Scientist: The target is a cell division inhibitor from Acidobacteriaceae: MPRHDHILRHSTTIAAPIDRCFLLSTHIDTVRQTLALTPVAGRTSGHVAMGDRVTWRGWKFLLPQVHHTLITGYCYPTFFQDTQERGRFARFQHDHHLTETPSGTLLEDEVRFALPFGPLGRLVARLILIPHIRKLLRQRFALLKRLAESDAWRDVLTPP

The starting minibinder is: DAELIRKIFRALLRVARELEDDDDDGDDDEEAIEREVRDIVEWAMAFADPEDLEDFYRKLKALQ

Computed backbone of the complex, before any changes:
């Protein structure tokens, strides 16, 4: 029988070429800005690609947070997937789809996750985690749109 | 905020006891339930902002 994974979907349109949107979406600096975590091991700068690992570290309420991600799918410029290799979720998978449109690019994200705590975990996910992840997705898309539709993308994608 | 965390712990523990599988003979399960609740609270502390935790507490209280 299928398990009760939580699924969130979010989409936006960006008035920019698909290649620019993809490069911004896979850039470590963009992820850092939306997660408020620091990449400390693995791919810590530049763009992620198939098989890359990133260890993210930060603090909430003076507690250390560590999250280990792995890029498990990658098809430039239309798709990439990051999963939790090790961390606080029982399962975590984030699919990123990009599609060319007449006016730019459609971004469609799907986050699928489960907590390890059984029925209590499912309740906790509904009450705090789903709203939190939805907020992070909105913030990510707002940042990507802002960067891609202005000249700011040059600061991100151009080496110093 | 330690006080908010303790409030969340107590509220979540009450919810967890109401949600336990209905054998209701789980004296042996009380320690496991408390451990699970503690793990979830620590998880929430590591993940959520203070405003998210206040909202979480409010939602837990509404279940009671």
């Amino acid at each position: 029988m299928p398990r009760h994974d939580h699924i969130l979907r979010h989409s936006t349109t960006i008035a920019a070429p698909i290649d620019r949107c993809f490069l911004l979406s896979t850039h470590i600096d963009t992820v850092r800005q939306t997660l408020a975590l620091t990449p400390v091991a693995g791919r810590t700068s530049g763009h992620v690609a198939m098989g890359d690992r990133v260890t993210w570290r930060g603090w909430k309420f003076l507690l250390p947070q560590v999250h280990h991600t792995l890029i498990t799918g990658y098809c430039y410029p239309t798709f990439f997937q990051d999963t939790q290799e090790r961390g606080r979720f029982a399962r975590f998978q984030h699919d990123h789809h990009l599609t060319e449109t007449p006016s730019g690019t459609l971004l469609e994200d799907e986050v699928r996750f489960a907590l390890p705590f059984g029925p209590l975990g499912r309740l906790v996910a509904r009450l705090i985690l789903i709203p939190h992840i939805r907020k992070l997705l909105r913030q990510r898309f707002a940042l990507l749109k802002r960067l891609a539709e202005s000249d700011a993308w040059r600061d991100v994608l151009t080496p110093p | 905020d330690a006080e908010l965390i303790r409030k969340i712990f107590r509220a979540l523990l009450r919810v967890a006891r109401e949600l336990e599988d209905d054998d209701d003979d789980g004296d042996d399960d009380e320690e496991a339930i408390e451990r699970e609740v503690r793990d979830i609270v620590e998880w929430a502390m590591a993940f959520a902002d203070p405003e998210d935790l206040e909202d979480f507490y409010r939602k837990l209280k509404a279940l009671q």

Colleague: All structures and binding changes here are computational predictions, not measurements.

Scientist: What happens with Lys59Arg/Leu60Lys, in the binder's third helix?

Colleague: A large predicted loss. Lys59 lies against target Leu127 and hydrogen bonds to its backbone, while Leu60 only grazes it. With both mutated, the binder cannot be placed reliably, and neither mutation can be blamed alone.

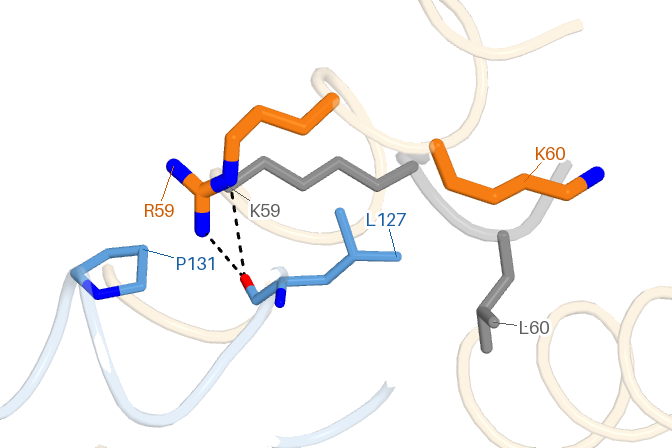
Lys59Arg/Leu60Lys near target Leu127 and Pro131, with old side chains gray, new ones orange and target residues blue. Throughout, dashed lines are the polar contacts of just the one model drawn; the discussion ignores those that don't recur across predictions.

Scientist: And Phe47Glu, at the end of the second helix?

Colleague: The modelled interaction gets weaker. Phe47 rests on target Phe89 and Leu129, and its backbone hydrogen bonds to target Lys60. This candidate's placement is uncertain, so I can only infer that, in these surroundings, a charged side chain substitutes poorly for the ring.

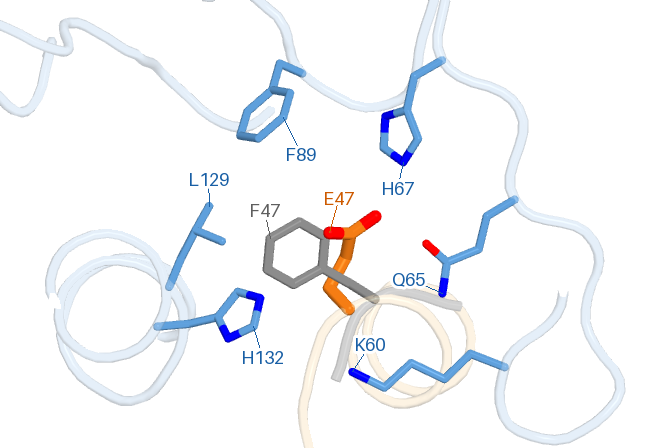
Phe47Glu with target Lys60, Phe89, Leu129 and His132.

Scientist: What about Ile40Arg, midway along that helix?

Colleague: Predicted binding holds steady. Arginine meets the same target residues as isoleucine, Phe117, Leu120 and Val124, perhaps using its flexible hydrocarbon stem. Binder Ala44 picks up target Ile128, while Asp39 and Ala46 lose target Phe117 and Gln65, respectively.

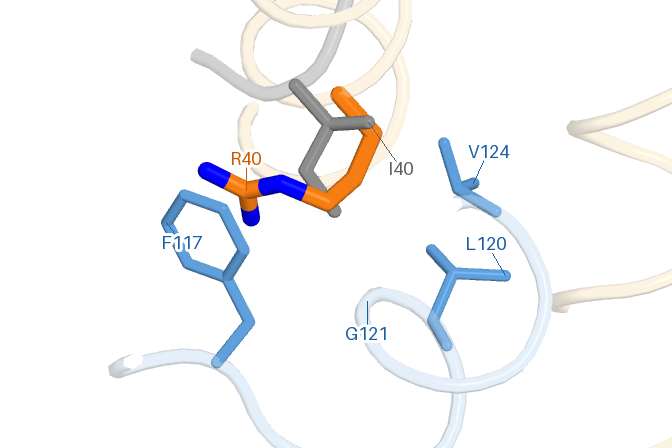
Ile40Arg with target Phe117, Leu120 and Val124.

Scientist: How does Leu60Phe fare in the third helix?

Colleague: It brings a predicted loss. Leucine brushes target Leu127, but phenylalanine finds no lasting partner. Binder Val15 replaces Leu12 and Ala16 against target Leu120, and binder Phe56 loses target Val124. The bulkier ring may shift how the helices sit.

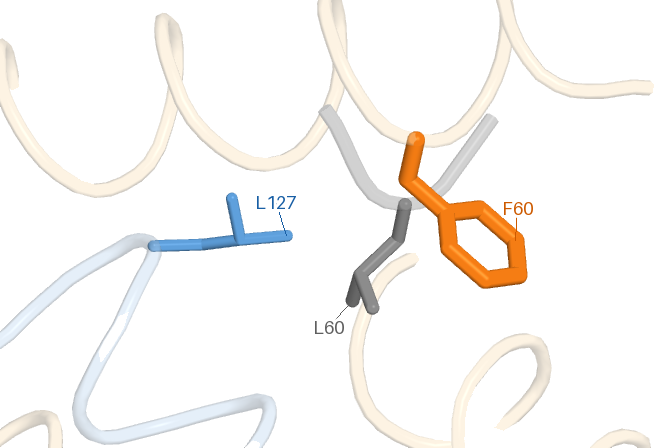
Leu60Phe beside target Leu127.

Scientist: Leu12Lys, in the first helix?

Colleague: The modelled interaction gets much weaker. Leu12 nestles against target Leu120 and Val124, and with lysine no dependable arrangement emerges. Burying a charge against those nonpolar side chains is probably costly.

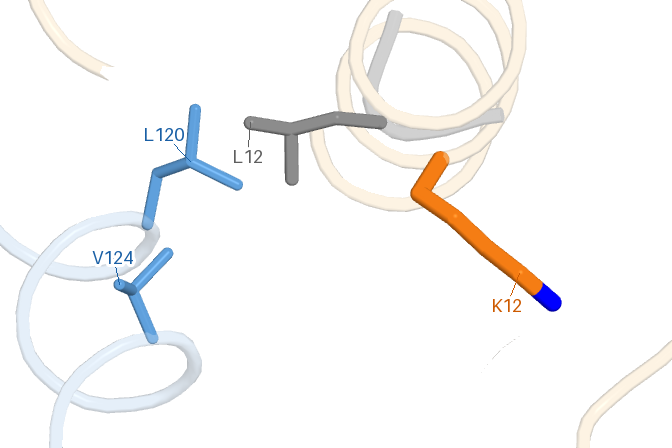
Leu12Lys overlaid on the template's pose, with target Leu120 and Val124.

Scientist: What does Ala46Val do, late in the second helix?

Colleague: Little changes in the predicted interaction. Valine touches target Gln65 and Arg88 just as alanine does, although binder Phe47 loses its backbone hydrogen bond to target Lys60. The extra bulk seems to fit without adding anything.

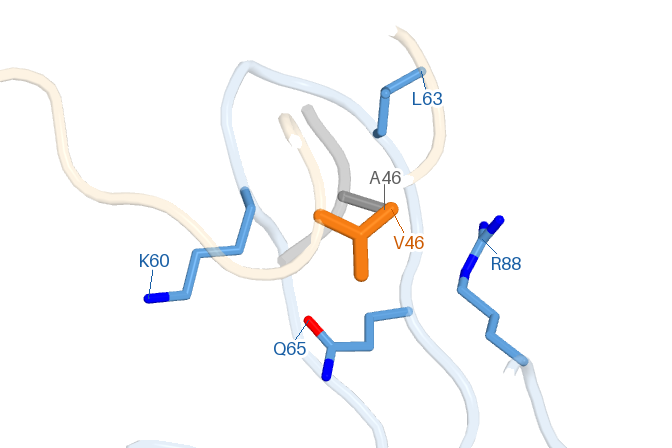
Ala46Val with target Lys60, Gln65 and Arg88.

Scientist: And Leu53Ile/Leu63Val, both in the third helix?

Colleague: The prediction stays about level. Position 53 trades target Phe61 for a glancing touch on Ile128, the shorter Val63 no longer reaches target Leu123, and binder Leu12 loses target Leu120. These contacts may be dispensable, though they don't explain why losing them costs nothing.

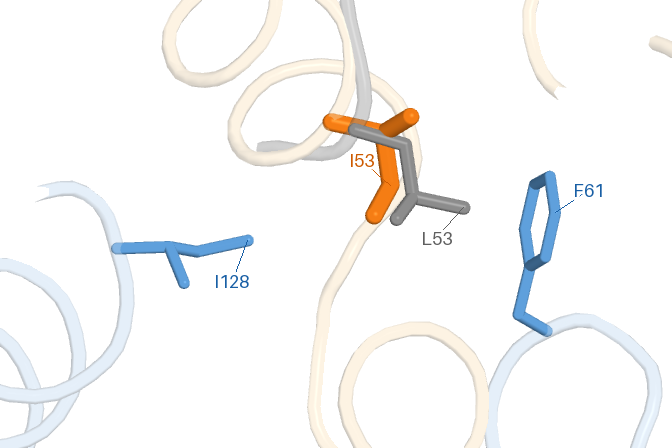
Leu53Ile with target Phe61 and Ile128.

Scientist: What about Glu20Tyr, in the first helix?

Colleague: That gives a predicted gain and becomes the template. Glutamate has no consistent target partner, whereas tyrosine lies against target Pro119 and Leu120, and binder Leu19 also reaches Pro119. Aromatic rings pair well with proline, so this plausibly extends the nonpolar interface.

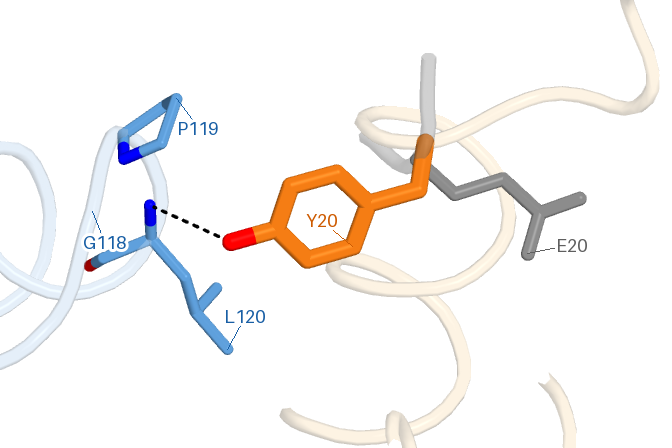
Glu20Tyr with target Gly118, Pro119 and Leu120.

Scientist: Ala48Thr, in the loop between the second and third helices?

Colleague: Modelled binding is essentially unchanged. Alanine touches target Ile128, while threonine makes no persistent contact, suggesting that this small contact contributes little.

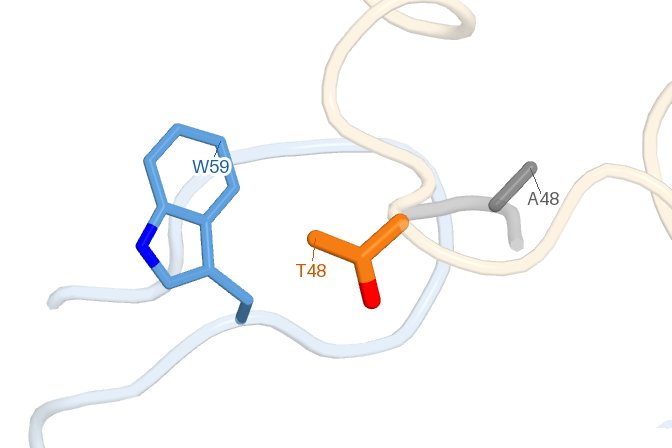
Ala48Thr with target Trp59, the old binder overlaid on the new pose.

Scientist: How about Val37Met/Lys59Arg, in the second and third helices?

Colleague: The predicted loss is large. In the template, Val37 skims target Leu120 and Lys59 hydrogen bonds to the backbone of target Leu127, but the candidate has no trustworthy placement. Lys59Arg also appears in the first candidate, which makes it suspect, although its partner mutations could be responsible.

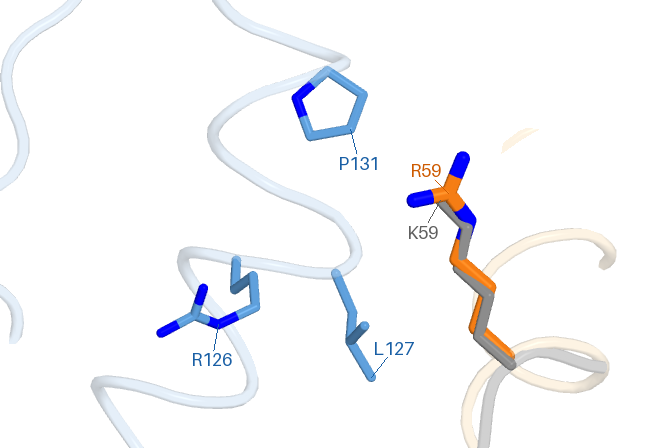
Lys59Arg with target Arg126, Leu127 and Pro131.

Scientist: What comes of Trp43Ile, in the second helix?

Colleague: The modelled interaction gets stronger, and this is the new template. Tryptophan contacts target Arg88, Phe89, Leu115, Phe117 and Leu129, and hydrogen bonds to Arg88's backbone. Isoleucine keeps only the side-by-side contact with Arg88 and Leu115, and adds Pro116. Binder Ala44 gains target Ile128, while Tyr20 loses Pro119 and Leu120, and Glu36 loses Leu120.

Scientist: Why would a smaller side chain help?

Colleague: The contacts alone don't explain it. Perhaps removing the large ring lets the helix settle more comfortably against the target.

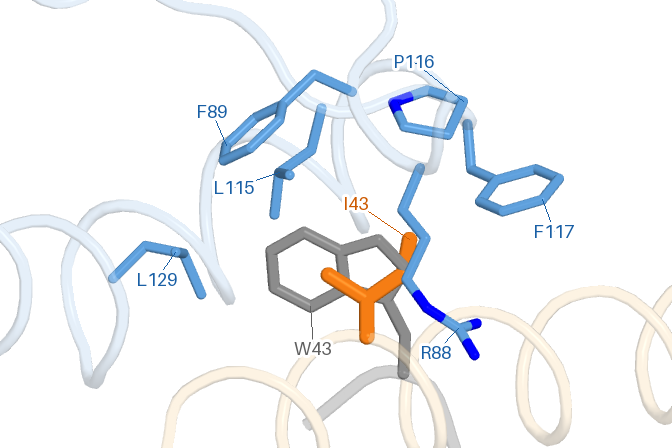
Trp43Ile with target Arg88, Phe89, Leu115, Pro116, Phe117 and Leu129.

Scientist: And Ile40Leu, a turn earlier?

Colleague: A predicted gain, which is carried forward. Leucine keeps isoleucine's contacts with target Phe117, Leu120, Gly121 and Val124, and also reaches Leu115. The two are equal in size, but leucine branches farther from the backbone, which may fill this nonpolar pocket better.

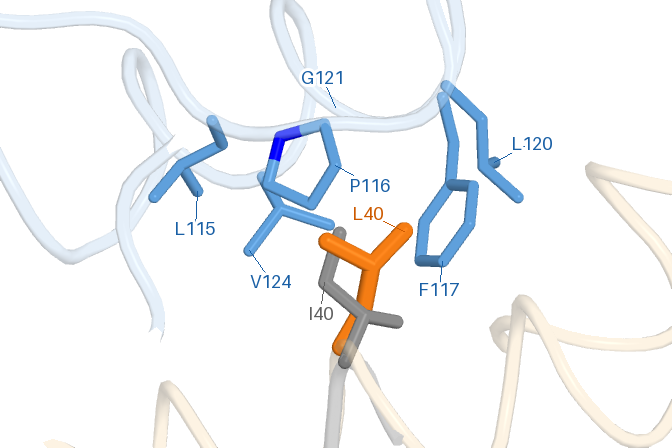
Ile40Leu with target Leu115, Phe117, Leu120, Gly121 and Val124.

Scientist: What about its neighbor, with Asp39Asn?

Colleague: There is no appreciable predicted change. Both side chains lean on target Phe117 and have similar shapes, so the negative charge appears unimportant here.

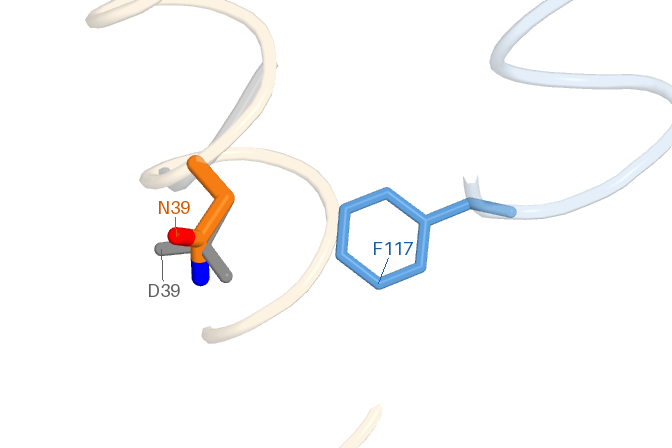
Asp39Asn beside target Phe117.

Scientist: Asp1Gly/Asp49Glu, at the binder's amino terminus and in the loop before the third helix?

Colleague: Predicted binding comes out about even. Glycine drops aspartate's faint contact with target Phe61, and position 49 switches its salt bridge from target Lys135 to Lys60. Binder Asp52 loses contact with target Ile128 and its hydrogen bond to His132. Exchanging one lysine partner for another may help preserve the balance.

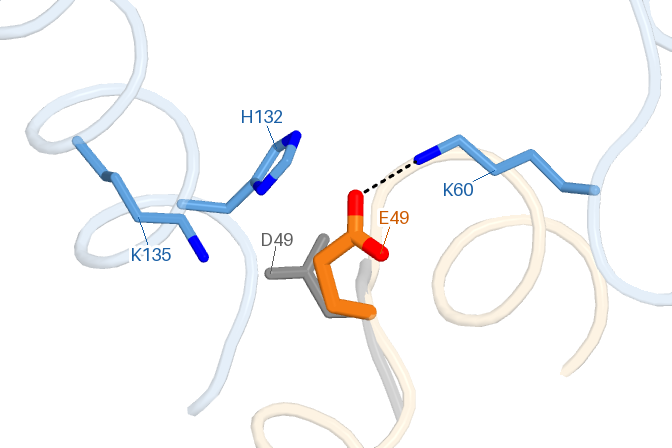
Asp49Glu with target Lys60, His132 and Lys135.

Scientist: What does Phe47Gln do?

Colleague: It leaves the modelled interaction much as it is. In this template, Phe47 touches target His67, Phe89, Leu129 and His132, and its backbone hydrogen bonds to His132. Glutamine retains that bond and the contacts with Phe89 and Leu129, so an aromatic ring seems unnecessary in this setting.

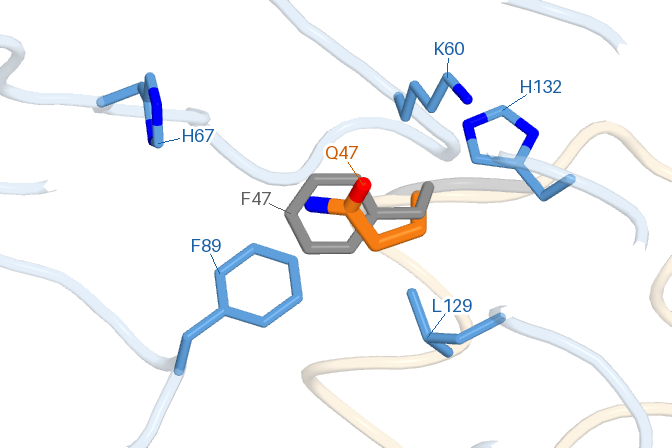
Phe47Gln with target His67, Phe89, Leu129 and His132.

Scientist: And Leu40Tyr?

Colleague: Here the modelled interaction becomes far weaker. Tyrosine keeps leucine's contacts except target Phe117, and adds hydrogen bonds to the backbone of target Pro116 and Gly121. Binder Asp39 also loses Phe117, and Ile43 trades target Pro116 for Leu129, while Tyr20 and Glu36 regain Pro119 and Leu120, respectively. The rigid ring may crowd a pocket that accepted flexible arginine in an earlier template. New hydrogen bonds need not make up for a poorer fit.

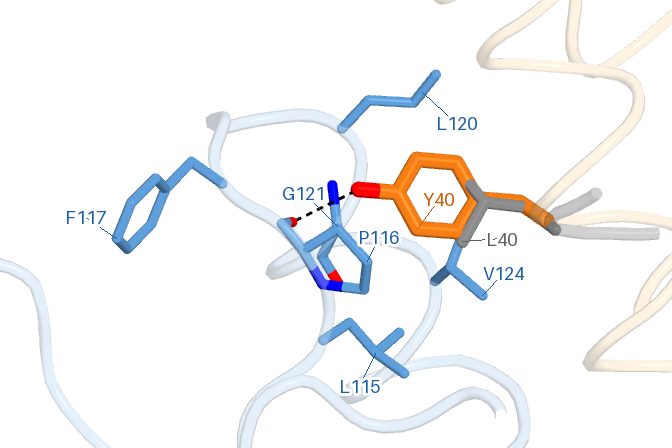
Leu40Tyr with target Leu115, Pro116, Phe117, Leu120, Gly121 and Val124.

Scientist: What about Phe47Glu/Asp52Glu, on either side of the loop?

Colleague: The pair yields a predicted gain and becomes the template. Glu47 gives up the ring's contacts with target His67 and His132 but keeps Phe89 and Leu129, and its backbone now hydrogen bonds to target Lys60 as well as His132. Glu52 preserves aspartate's hydrogen bond to His132 and salt bridge with target Lys135, and rests against His132 instead of Ile128. Binder Leu53 picks up Ile128, while Glu42 loses a salt bridge with target Arg88.

Scientist: Yet Phe47Glu alone was a predicted loss earlier.

Colleague: Yes, but positions 20, 40 and 43 now differ too. Either that background or Glu52 may accommodate it, and neither mutation can take sole credit. Long acidic side chains plausibly suit this lysine- and histidine-bearing edge of the target.

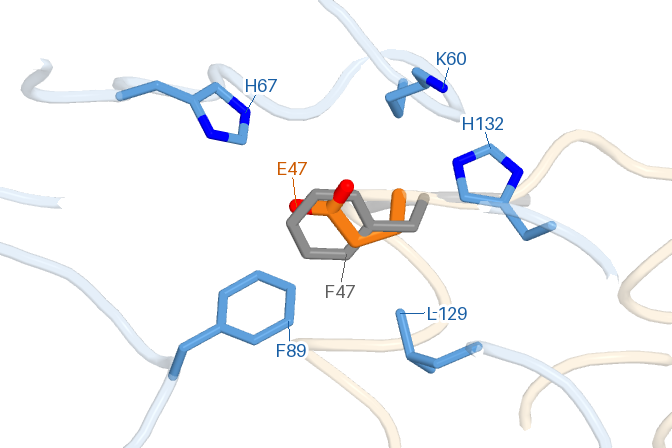
Phe47Glu with target Lys60, His67, Phe89, Leu129 and His132.

Scientist: How does Ile43Lys fare?

Colleague: Modelled binding weakens sharply. Isoleucine sits against target Arg88, Leu115 and Pro116, while the lysine candidate cannot be positioned with any certainty. A positive charge beside arginine and nonpolar residues is probably unwelcome, since both uncharged side chains seen here are accommodated.

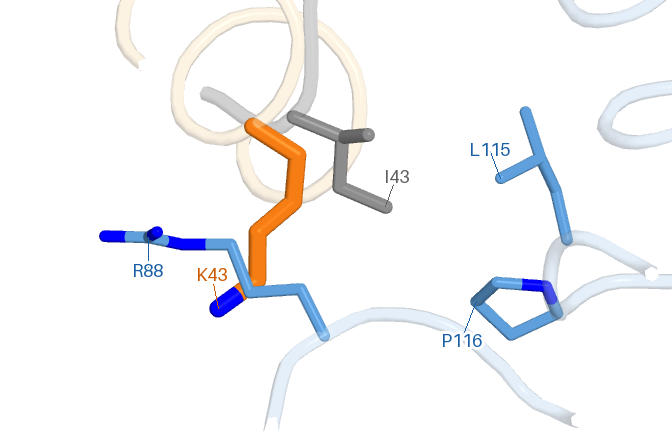
Ile43Lys overlaid on the template's pose, with target Arg88, Leu115 and Pro116.

Scientist: And Ala48Ser, in the loop?

Colleague: It is neutral in the prediction. Serine keeps alanine's contact with target Ile128. The backbones of binder Ser48 and Ala46 hydrogen bond to target Lys60 in place of Glu47, and Glu52 replaces Leu53 against Ile128. The contacts seem merely to be redistributed.

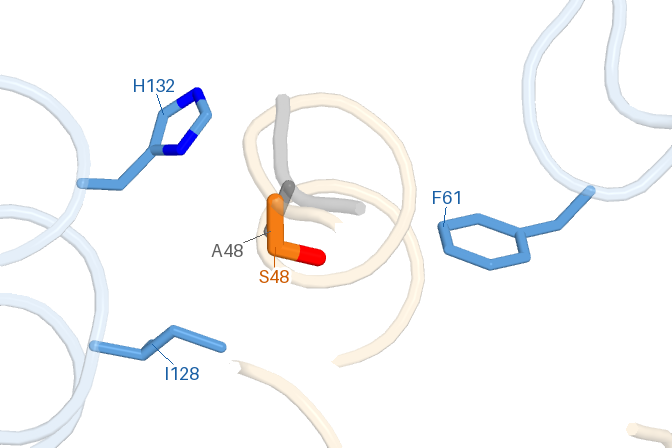
Ala48Ser with target Phe61, Ile128 and His132.

Scientist: Which design comes out best overall?

Colleague: The one carrying Glu20Tyr/Ile40Leu/Trp43Ile/Phe47Glu/Asp52Glu. Its modelled interaction is much stronger than the starting design's, and its interface is predicted with confidence.

Its sequence is: DAELIRKIFRALLRVARELYDDDDDGDDDEEAIEREVRDLVEIAMAEADPEELEDFYRKLKALQ

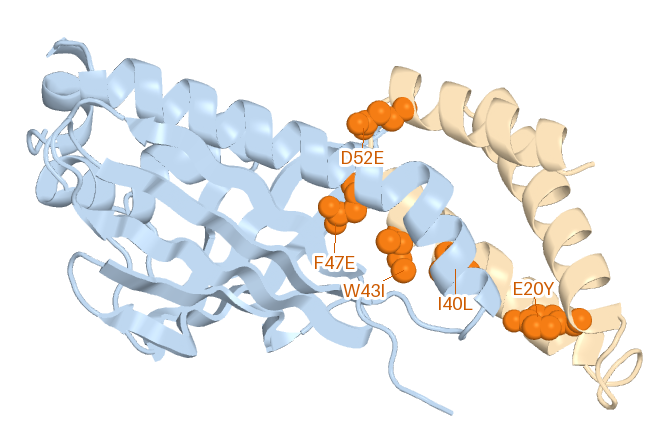
The final complex, with the target pale blue, the binder pale orange and side chains that differ from the start as orange spheres.

Scientist: So what does this target want from a binder?

Colleague: The predictions favor well-fitted nonpolar side chains against the target's stretch from Leu115 to Leu129. Binder Leu40 fills the pocket around Phe117, Leu120 and Val124, and Ile43 meets Arg88, Leu115 and Pro116. Binder Leu12, Ala16 and Leu19 cover Leu120, while Phe56 spans Val124, Leu127 and Ile128. Tyr20 brings a predicted gain when introduced, but its contacts don't persist, so its lasting role is unclear.

At the polar edge, they favor binder Glu47 and Glu52 together near target Lys60, His132 and Lys135, with an acidic residue at 49. Binder positions 39, 46 and 48 tolerate the modest substitutions tried.

They disfavor lysine at binder positions 12 and 43, tyrosine at 40 and phenylalanine at 60. Keeping Lys59, with its hydrogen bond to target Leu127's backbone, is the cautious choice, since both candidates with arginine there show large predicted losses.